Interviewer: How does an antibody grip a helical surface where greasy side chains lie among charged ones, covering the former without stranding the latter? Our target is a TfoX C-terminal domain-containing protein from Aliikangiella.

The target sequence is: MQCSKTPIIQCRNLGPVSAKQLANYGIKTLGELIETGAIEIFVSIAEKSNKQPSFNLLYAMLGAIENKHWTEYKKQKGELALIVESQLELRQLQKKNSCF

The starting Fv, numbered sequentially along each chain, is: VH: QVQLVQSGAEVKKPGASVKVSCKASGYNFHTYFISWVRQAPGQGIEWMGWILPLFDKTNYAQKVQGRVTMTTDRSTSTAYMDLRSLRSDDTAVYYCARGPLLVREGKLTPLSMNVWGQGTTVTVSS VL: DVVMTQSPLSLPVTLGQPASISCRSSQSVLSSSGNNYLNWFQQRPGQSPRRLIYKASNQASGVPDRFSGSGSGTDFTLKISRVEAEDVGFYYCMQNLQSPYTFGGGTKVEIK

A model of the two together, with the target as the first chain:
Amino acid sequence: MQCSKTPIIQCRNLGPVSAKQLANYGIKTLGELIETGAIEIFVSIAEKSNKQPSFNLLYAMLGAIENKHWTEYKKQKGELALIVESQLELRQLQKKNSCF
Amino acid sequence: QVQLVQSGAEVKKPGASVKVSCKASGYNFHTYFISWVRQAPGQGIEWMGWILPLFDKTNYAQKVQGRVTMTTDRSTSTAYMDLRSLRSDDTAVYYCARGPLLVREGKLTPLSMNVWGQGTTVTVSS
Amino acid sequence: DVVMTQSPLSLPVTLGQPASISCRSSQSVLSSSGNNYLNWFQQRPGQSPRRLIYKASNQASGVPDRFSGSGSGTDFTLKISRVEAEDVGFYYCMQNLQSPYTFGGGTKVEIK
């Protein structure tokens, strides 16, 4: 089912722990996950918690968006890490007034 | 709010170049694709290409390959589309549009075009 | 290039009645992961395009529930359950599975 209103807990790769984590950042449905973007969510969690989440969460979100198993994204870890590092640097240059 | 604001209308002669700007606000510019499309008067929509600002990675439609350059300025969150060797059939409204990043088949690709600029009219006449 | 063919080209409708627009692609837009990379856009008179549907059936944020998309592979439909005056304009399907991304020729929706 690829409905934008699907609750996170019902999405592929995501379960009760992920659903609670994403809900803390305002993401409750597949549509919200897709429109916000997995990278944006991952970086926001890292920034606001002062602790980078596991890359498995990033893979899980990318896979939920594409209906693919999260392990399919391990091959892109290097590229994804560069993206995440770039975004964290950008946020440090900007004020932390952004809501997520 | 997420917003794309484009530069103003341009009138050009054949053989000239045009550079259209697209200033982004309300989101983190680097990791979203900017696509460029155009719409000739009374006609449908033609995709010209996209750029991913983070890596300056581009993908151009074959029809405009060699005449188009897409760039960004990260300090101003602005994308640019430079079209050279203009012809009368380049007369169109040019739009920029934002697309979220996907990882598909080991490549970075846009999901869609979810936010659009207001358009820039480019008229090419002798 | 994937050719996108829309029908009808012109669709006069009565306010409050349903409308349906067809889009057919010359090649499948279904990815190996089972996703249809088919989008629907609305362009009201004098305005830029607005995304209605992505991945064939997913309603975009802020789009009224009366718009829905369906189909898979090569055959897709946009439906408006009850047409309103502000729905007048052009509707375009677009595939973004393969470069170059290609649009259908458009369908003009107008009130009769």

Designer: Every structure and outcome here is computed, not measured. The starting design has no reliable pose, so its contacts are unknown.

Interviewer: The first trial combines heavy-chain N28S, H30Q and L108D with light-chain Y37F. True or false: affinity rises.

Designer: False; predicted affinity falls. The pose remains uncertain, so contacts offer no explanation.

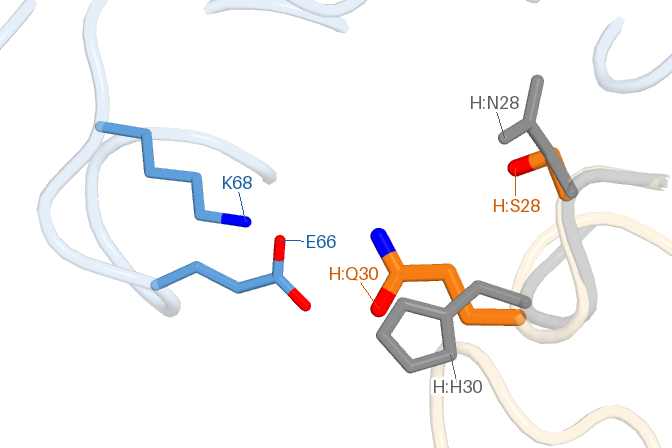
Heavy-chain N28S and H30Q near target E66 and K68, with the old binder overlaid on the new pose; old side chains are gray, new ones orange and target residues blue. Only one of the repeated predictions is pictured each time, with dashes for its possible hydrogen bonds; the description keeps to bonds found in a majority of the models.

Interviewer: Does light-chain N35D, in CDR-L1, make a better binder?

Designer: No, a worse one by prediction. It adds negative charge, but without a dependable pose the cause is unclear.

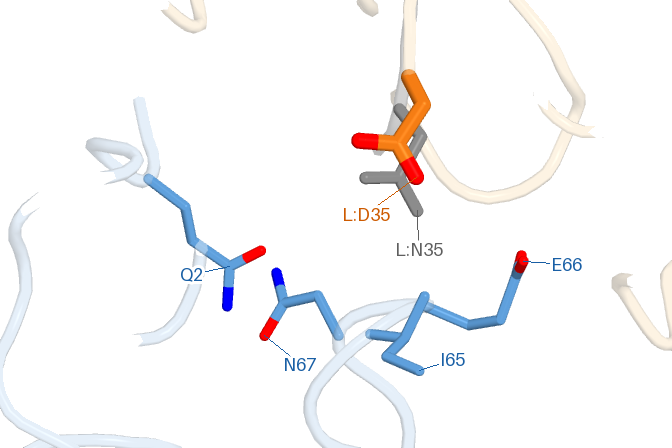
Light-chain N35D with target I65, E66 and N67.

Interviewer: Does light-chain A60S, in CDR-L2, bind more tightly than the start?

Designer: Yes, far more tightly in the prediction, and it becomes the working design. A credible pose appears, although the serine only grazes target E35, too little to explain the gain.

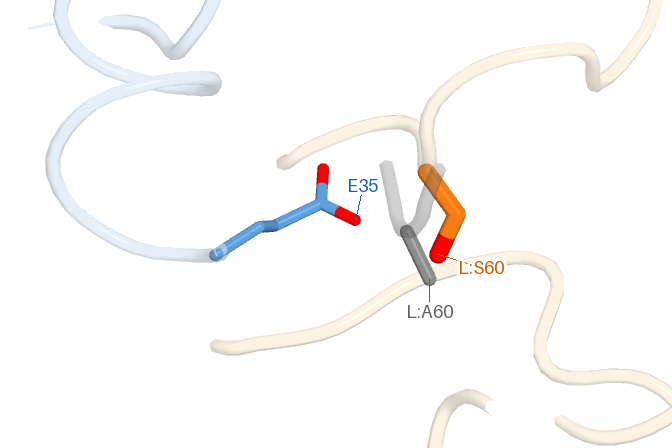
Light-chain A60S with target E35.

Interviewer: Heavy-chain T31 hydrogen-bonds to target E40 and touches Q87, while light-chain framework Y54 rests on target I34 and E35. Would heavy-chain T31Y with light-chain Y54R hurt the grip?

Designer: Yes, it should weaken binding greatly. The pose becomes unreliable. Tyrosine may crowd the threonine's spot, or arginine may cover the isoleucine poorly.

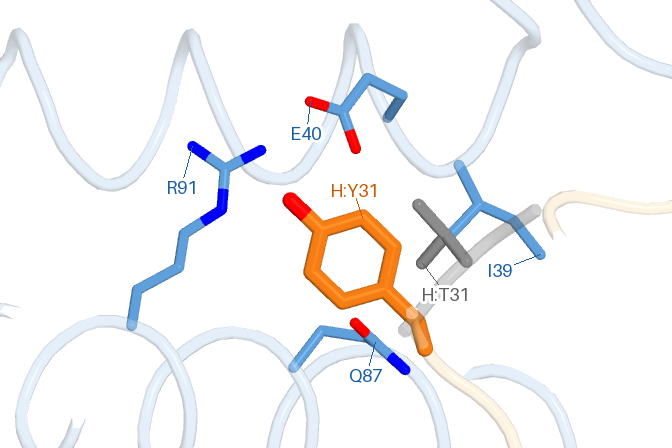
Heavy-chain T31Y with target I39, E40, Q87 and R91.

Interviewer: Heavy-chain L54, in CDR-H2, touches target Q87, and heavy-chain P100, in CDR-H3, touches target E35. Are L54F and P100N together likely to strengthen binding?

Designer: Yes, likely, and both carry forward. The phenylalanine lies against target L82, I83 and S86, and the asparagine hydrogen-bonds to the backbone of target I34 and E35, which proline's side chain cannot do. Either gain may outweigh the lost bond from heavy-chain T31 to target E40.

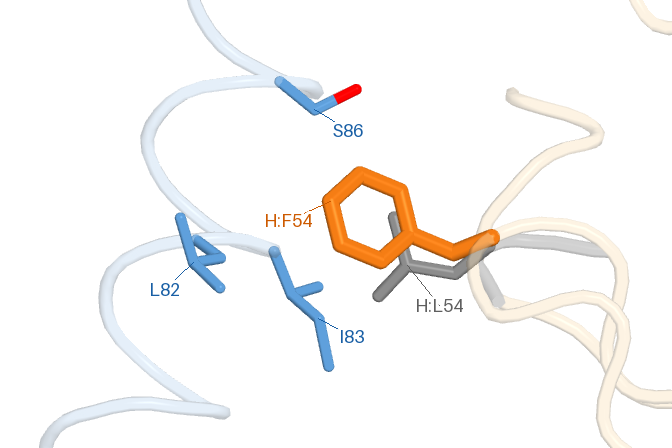
Heavy-chain L54F with target L82, I83 and S86, the old binder overlaid on the new pose.

Interviewer: Light-chain Y54 covers target I34 and E35, and the backbone of light-chain S61 bonds to that glutamate. Are Y54N and S61D likely to hurt the interaction?

Designer: No, it probably stays the same, and neither is kept. The asparagine hydrogen-bonds to target E35, while the aspartate puts like charge beside it. The effects may cancel.

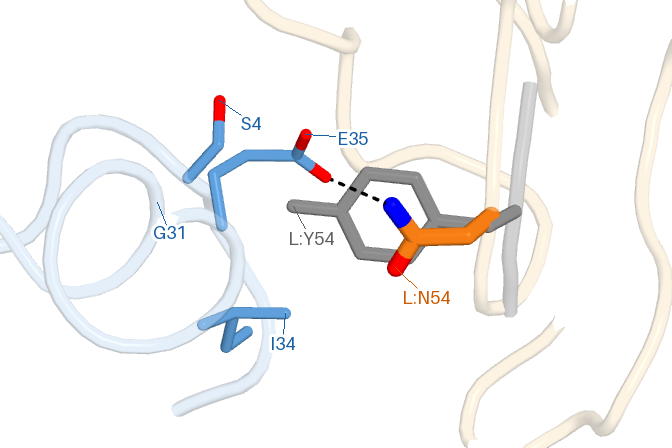
Light-chain Y54N with target S4, I34 and E35.

Interviewer: Heavy-chain N100 holds the backbone of target I34 and E35, the residues under light-chain Y54. True or false: heavy-chain N100L with light-chain Y54R boosts affinity.

Designer: False; computed affinity drops sharply. Leucine cannot make those hydrogen bonds, and arginine touches target I34 without forming a salt bridge to E35. The lost bonds are a plausible cause, though arginine may contribute.

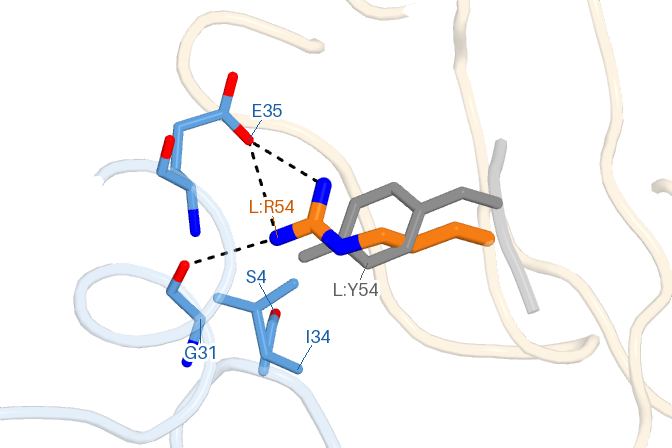
Light-chain Y54R with target S4, I34 and E35.

Interviewer: Light-chain S33, in CDR-L1, leans on target K68. Does S33T make a better binder?

Designer: No, a worse one in the model. Threonine keeps that contact and adds a hydrogen bond to the backbone of target E66, so the contacts do not explain the loss.

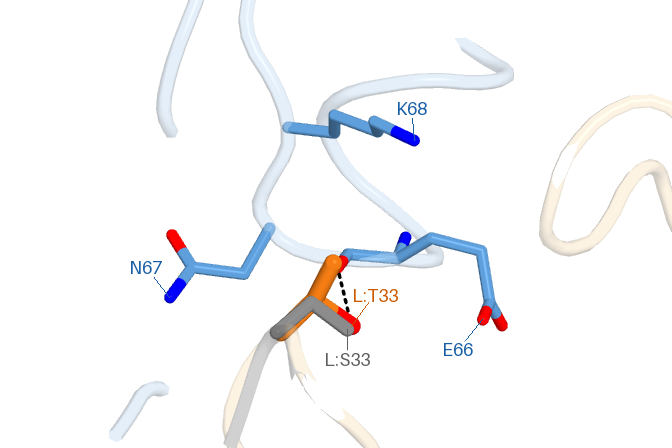
Light-chain S33T with target E66, N67 and K68.

Interviewer: Heavy-chain L102 skims target I65 and E66, while heavy-chain V103 nestles against target L62, Y73 and Q76. Does L102F with V103E bind more tightly than the working design?

Designer: No; predicted binding is much weaker, with no trustworthy pose. Burying a carboxylate in the valine's largely nonpolar niche is probably costly, though the bulkier phenylalanine could also interfere.

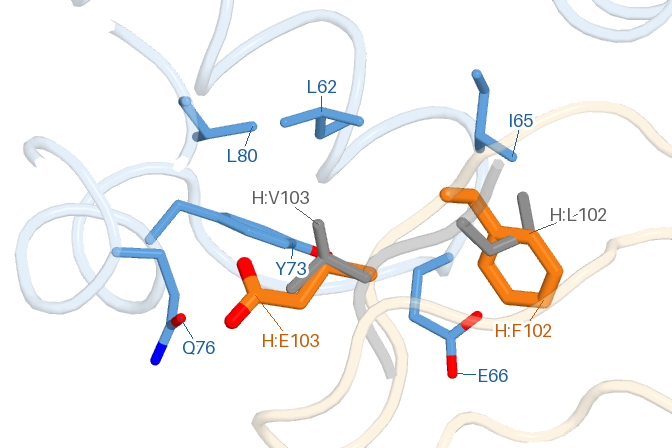
Heavy-chain V103E and L102F with target L62, I65, E66, Y73 and Q76.

Interviewer: Heavy-chain N28 bonds to target Q87. Heavy-chain F54 covers target L82, I83 and S86, heavy-chain F55 covers target E79 and I83, and heavy-chain L111 meets target I34. Would N28G, F54L, F55W and L111V together hurt the grip?

Designer: Yes, they are expected to weaken it severely. No convincing pose survives. Reshaping several packing side chains may spoil the fit, but none can be singled out.

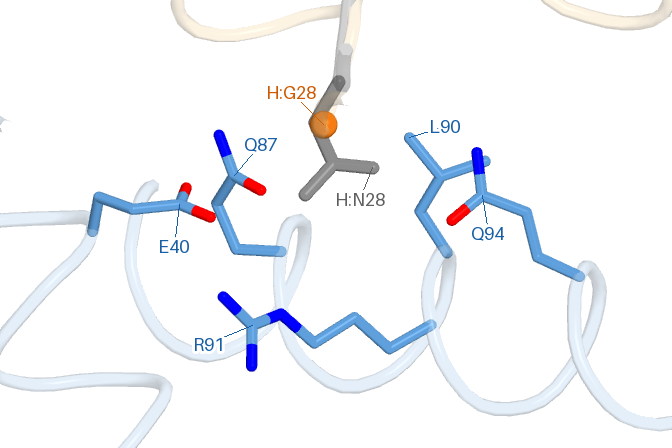
Heavy-chain N28G with target E40, Q87, L90 and R91.

Interviewer: Light-chain S33 touches target K68, and light-chain N58 hydrogen-bonds to the backbone of target S4. Is S33I with N58R likely to strengthen binding?

Designer: No, it probably weakens it greatly, and the pose becomes uncertain. Both replacements are larger and may not fit where small polar residues sit.

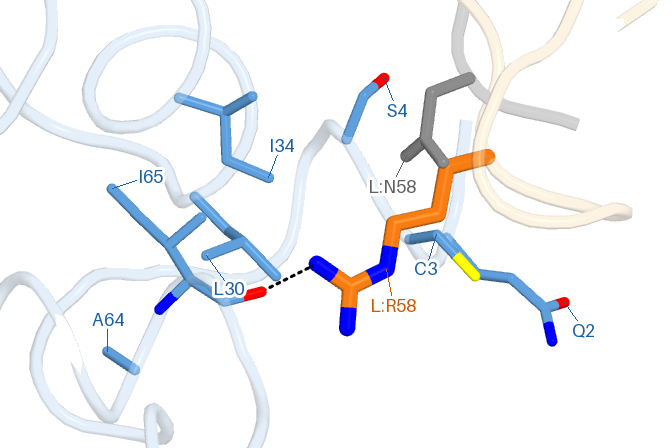
Light-chain N58R with target C3, S4 and I34.

Interviewer: Heavy-chain F55 covers target E79 and I83, and heavy-chain V103 meets target L62, Y73 and Q76. The backbones of heavy-chain G106 and light-chain S61 bond to target Q76 and E35, respectively. Are heavy-chain F55Y, V103K and G106A with light-chain S61R likely to hurt?

Designer: Yes, they likely hurt badly, leaving no reliable pose. A charge again replaces the valine, which suggests its niche prefers hydrocarbon, although the other substitutions cloud that inference.

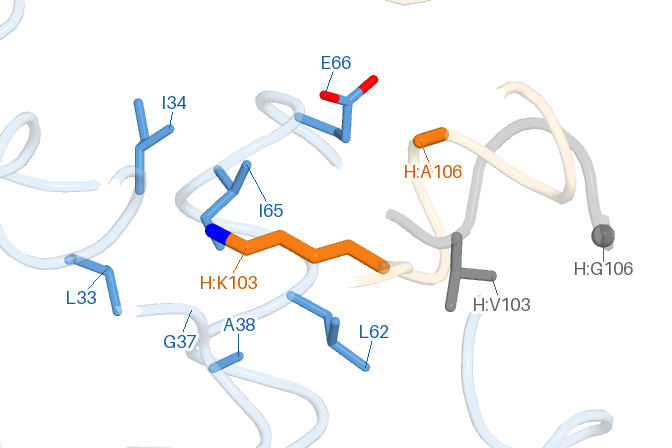
Heavy-chain V103K and G106A with target L62, I65 and E66, the variant overlaid on the earlier pose.

Interviewer: Heavy-chain N100 bonds to the backbone of target I34 and E35; light-chain G34 has no steady contact. True or false: heavy-chain N100D with light-chain G34N raises affinity.

Designer: False; modelled affinity falls steeply. The aspartate loses those bonds, and the new light-chain asparagine merely brushes target M1. Aspartate has asparagine's shape but cannot donate side-chain hydrogen bonds, so, as with leucine, the missing donor may matter.

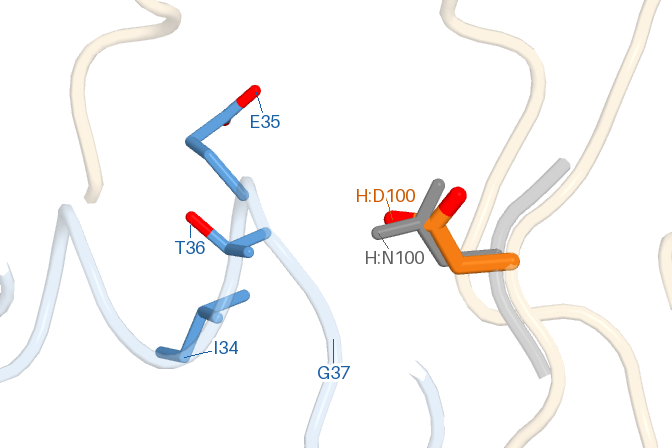
Heavy-chain N100D with target I34, E35, T36 and G37.

Interviewer: Heavy-chain F54 and F55 together cover target E79, L82, I83 and S86. Do F54H and F55Y make a better binder?

Designer: No, a much worse one by prediction. Histidine retains only target I83. Tyrosine keeps its packing and bonds to the backbone of target E79, but heavy-chain G106 loses its bond to target Q76. The more polar pair may sit differently on this helix.

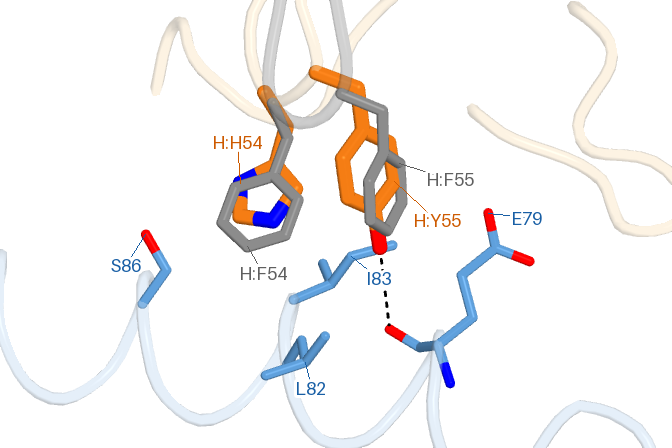
Heavy-chain F54H and F55Y with target E79, L82, I83 and S86.

Interviewer: Heavy-chain H30 bonds to target S86 and touches L90, and the backbone of heavy-chain G106 bonds to target Q76. Does H30E with G106D bind more tightly?

Designer: Yes, it is predicted to, and both join the working design. The aspartate preserves the backbone bond and adds a salt bridge to target K75, while the glutamate only grazes target S86 and Q87. The charge pair is the likelier source, though it is not isolated.

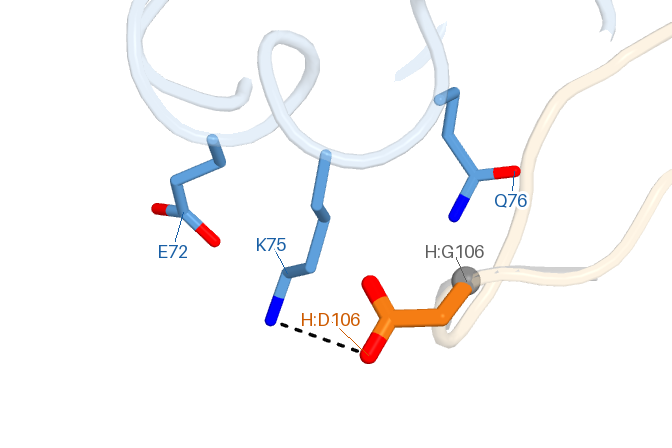
Heavy-chain G106D with target E72, K75 and Q76.

Interviewer: On the heavy chain, N28 bonds to target E40 and Q87, T31 touches target I83 and Q87, L52 has no steady partner, and L102 skims target I65 and E66. Would N28A, T31I, L52F and L102I hurt the grip?

Designer: No, they should improve it, and all are kept. Alanine gives up the hydrogen bonds, but heavy-chain I31 adds packing on target I39 and E40, heavy-chain F52 reaches target I83, and heavy-chain I102 settles against target E66. Heavy-chain E30 also bonds to target Q87. Broader nonpolar coverage plausibly outweighs the loss.

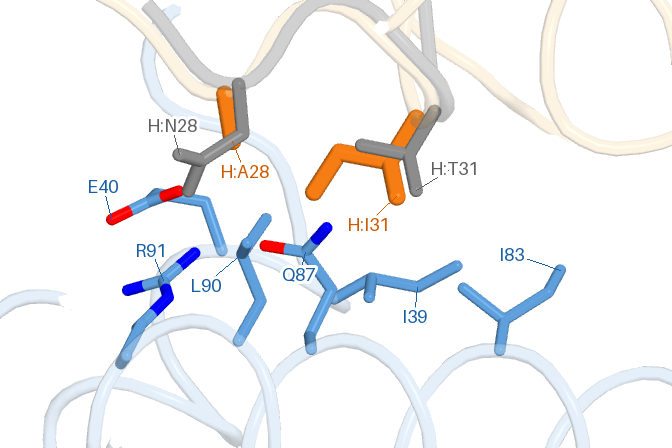
Heavy-chain T31I and N28A with target I39, E40, I83 and Q87.

Interviewer: Heavy-chain F54 still lies on target L82, I83 and S86. Is F54N likely to strengthen binding?

Designer: No, it is probably neutral, so phenylalanine stays. Asparagine makes only glancing contact with target I83 and S86. The ring seems dispensable here, perhaps because heavy-chain F52 now helps cover the isoleucine.

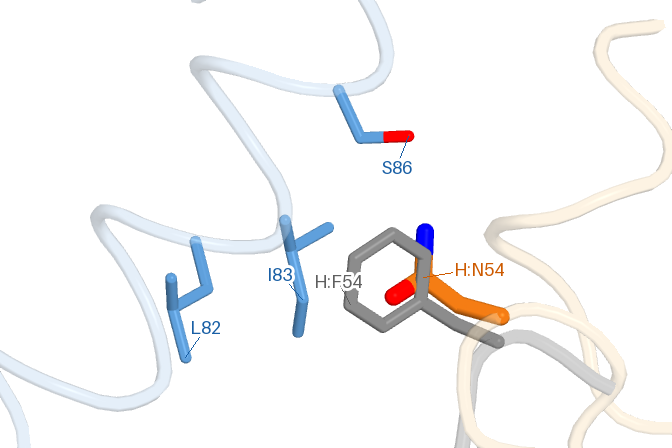
Heavy-chain F54N with target L82, I83 and S86.

Interviewer: Heavy-chain Y32 bonds to the backbone of target T36, and light-chain S60 grazes target E35. Is heavy-chain Y32L with light-chain S60H likely to hurt?

Designer: Yes, it likely hurts, so neither is kept. Leucine finds no steady contact. Histidine hydrogen-bonds to target E35, but light-chain R51 loses its salt bridge there, which may make it a poor trade.

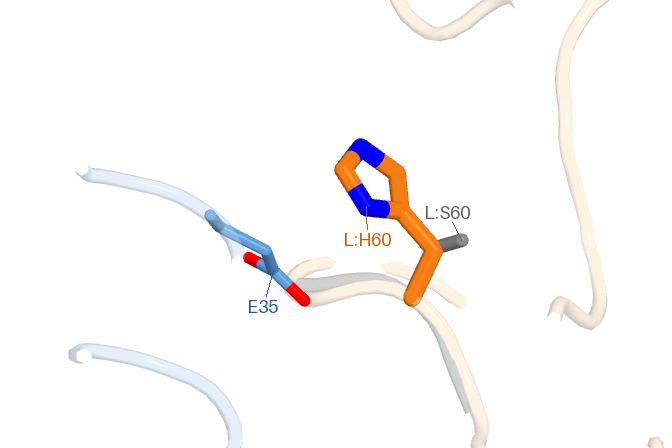
Light-chain S60H with target E35.

Interviewer: Which design comes out best?

Designer: The one carrying heavy-chain N28A, H30E, T31I, L52F, L54F, P100N, L102I and G106D with light-chain A60S. It has a confident pose and is predicted to bind far better than the start.

Its sequence is: VH: QVQLVQSGAEVKKPGASVKVSCKASGYAFEIYFISWVRQAPGQGIEWMGWIFPFFDKTNYAQKVQGRVTMTTDRSTSTAYMDLRSLRSDDTAVYYCARGNLIVREDKLTPLSMNVWGQGTTVTVSS VL: DVVMTQSPLSLPVTLGQPASISCRSSQSVLSSSGNNYLNWFQQRPGQSPRRLIYKASNQSSGVPDRFSGSGSGTDFTLKISRVEAEDVGFYYCMQNLQSPYTFGGGTKVEIK

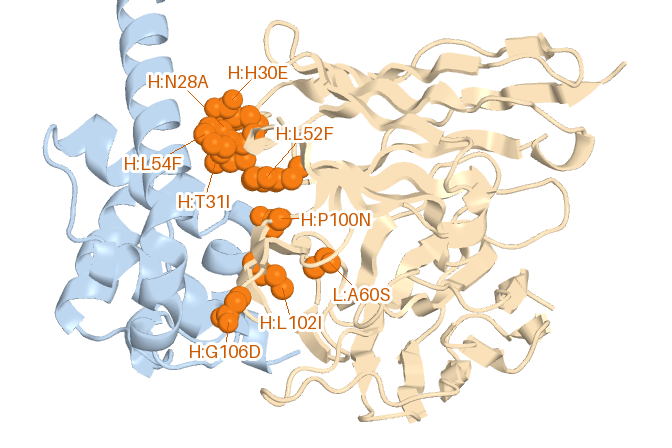
The final complex, with the target pale blue, the binder pale orange and substituted side chains as orange spheres.

Interviewer: What does this target want from a binder?

Designer: The predictions favor nonpolar cover around target I83 from heavy-chain I31, F52 and F55, with the ring at heavy-chain 54 apparently optional, and a small hydrophobe at heavy-chain 103 against target L62 and Y73. They favor hydrogen-bond donors facing the target backbone, notably heavy-chain N100 and Y32 and light-chain N58, and serine at light-chain 60 and 33. Charges pair up in the final model: heavy-chain D106 with target K75, and light-chain R51, K55 and D65 with target E35, E66 and K5, respectively.

Though the evidence comes from combined substitutions, the predictions argue against charge at heavy-chain 103, losing the donor at heavy-chain 100, and arginine at light-chain 54. An extra hydrogen bond alone does not ensure a better predicted binder.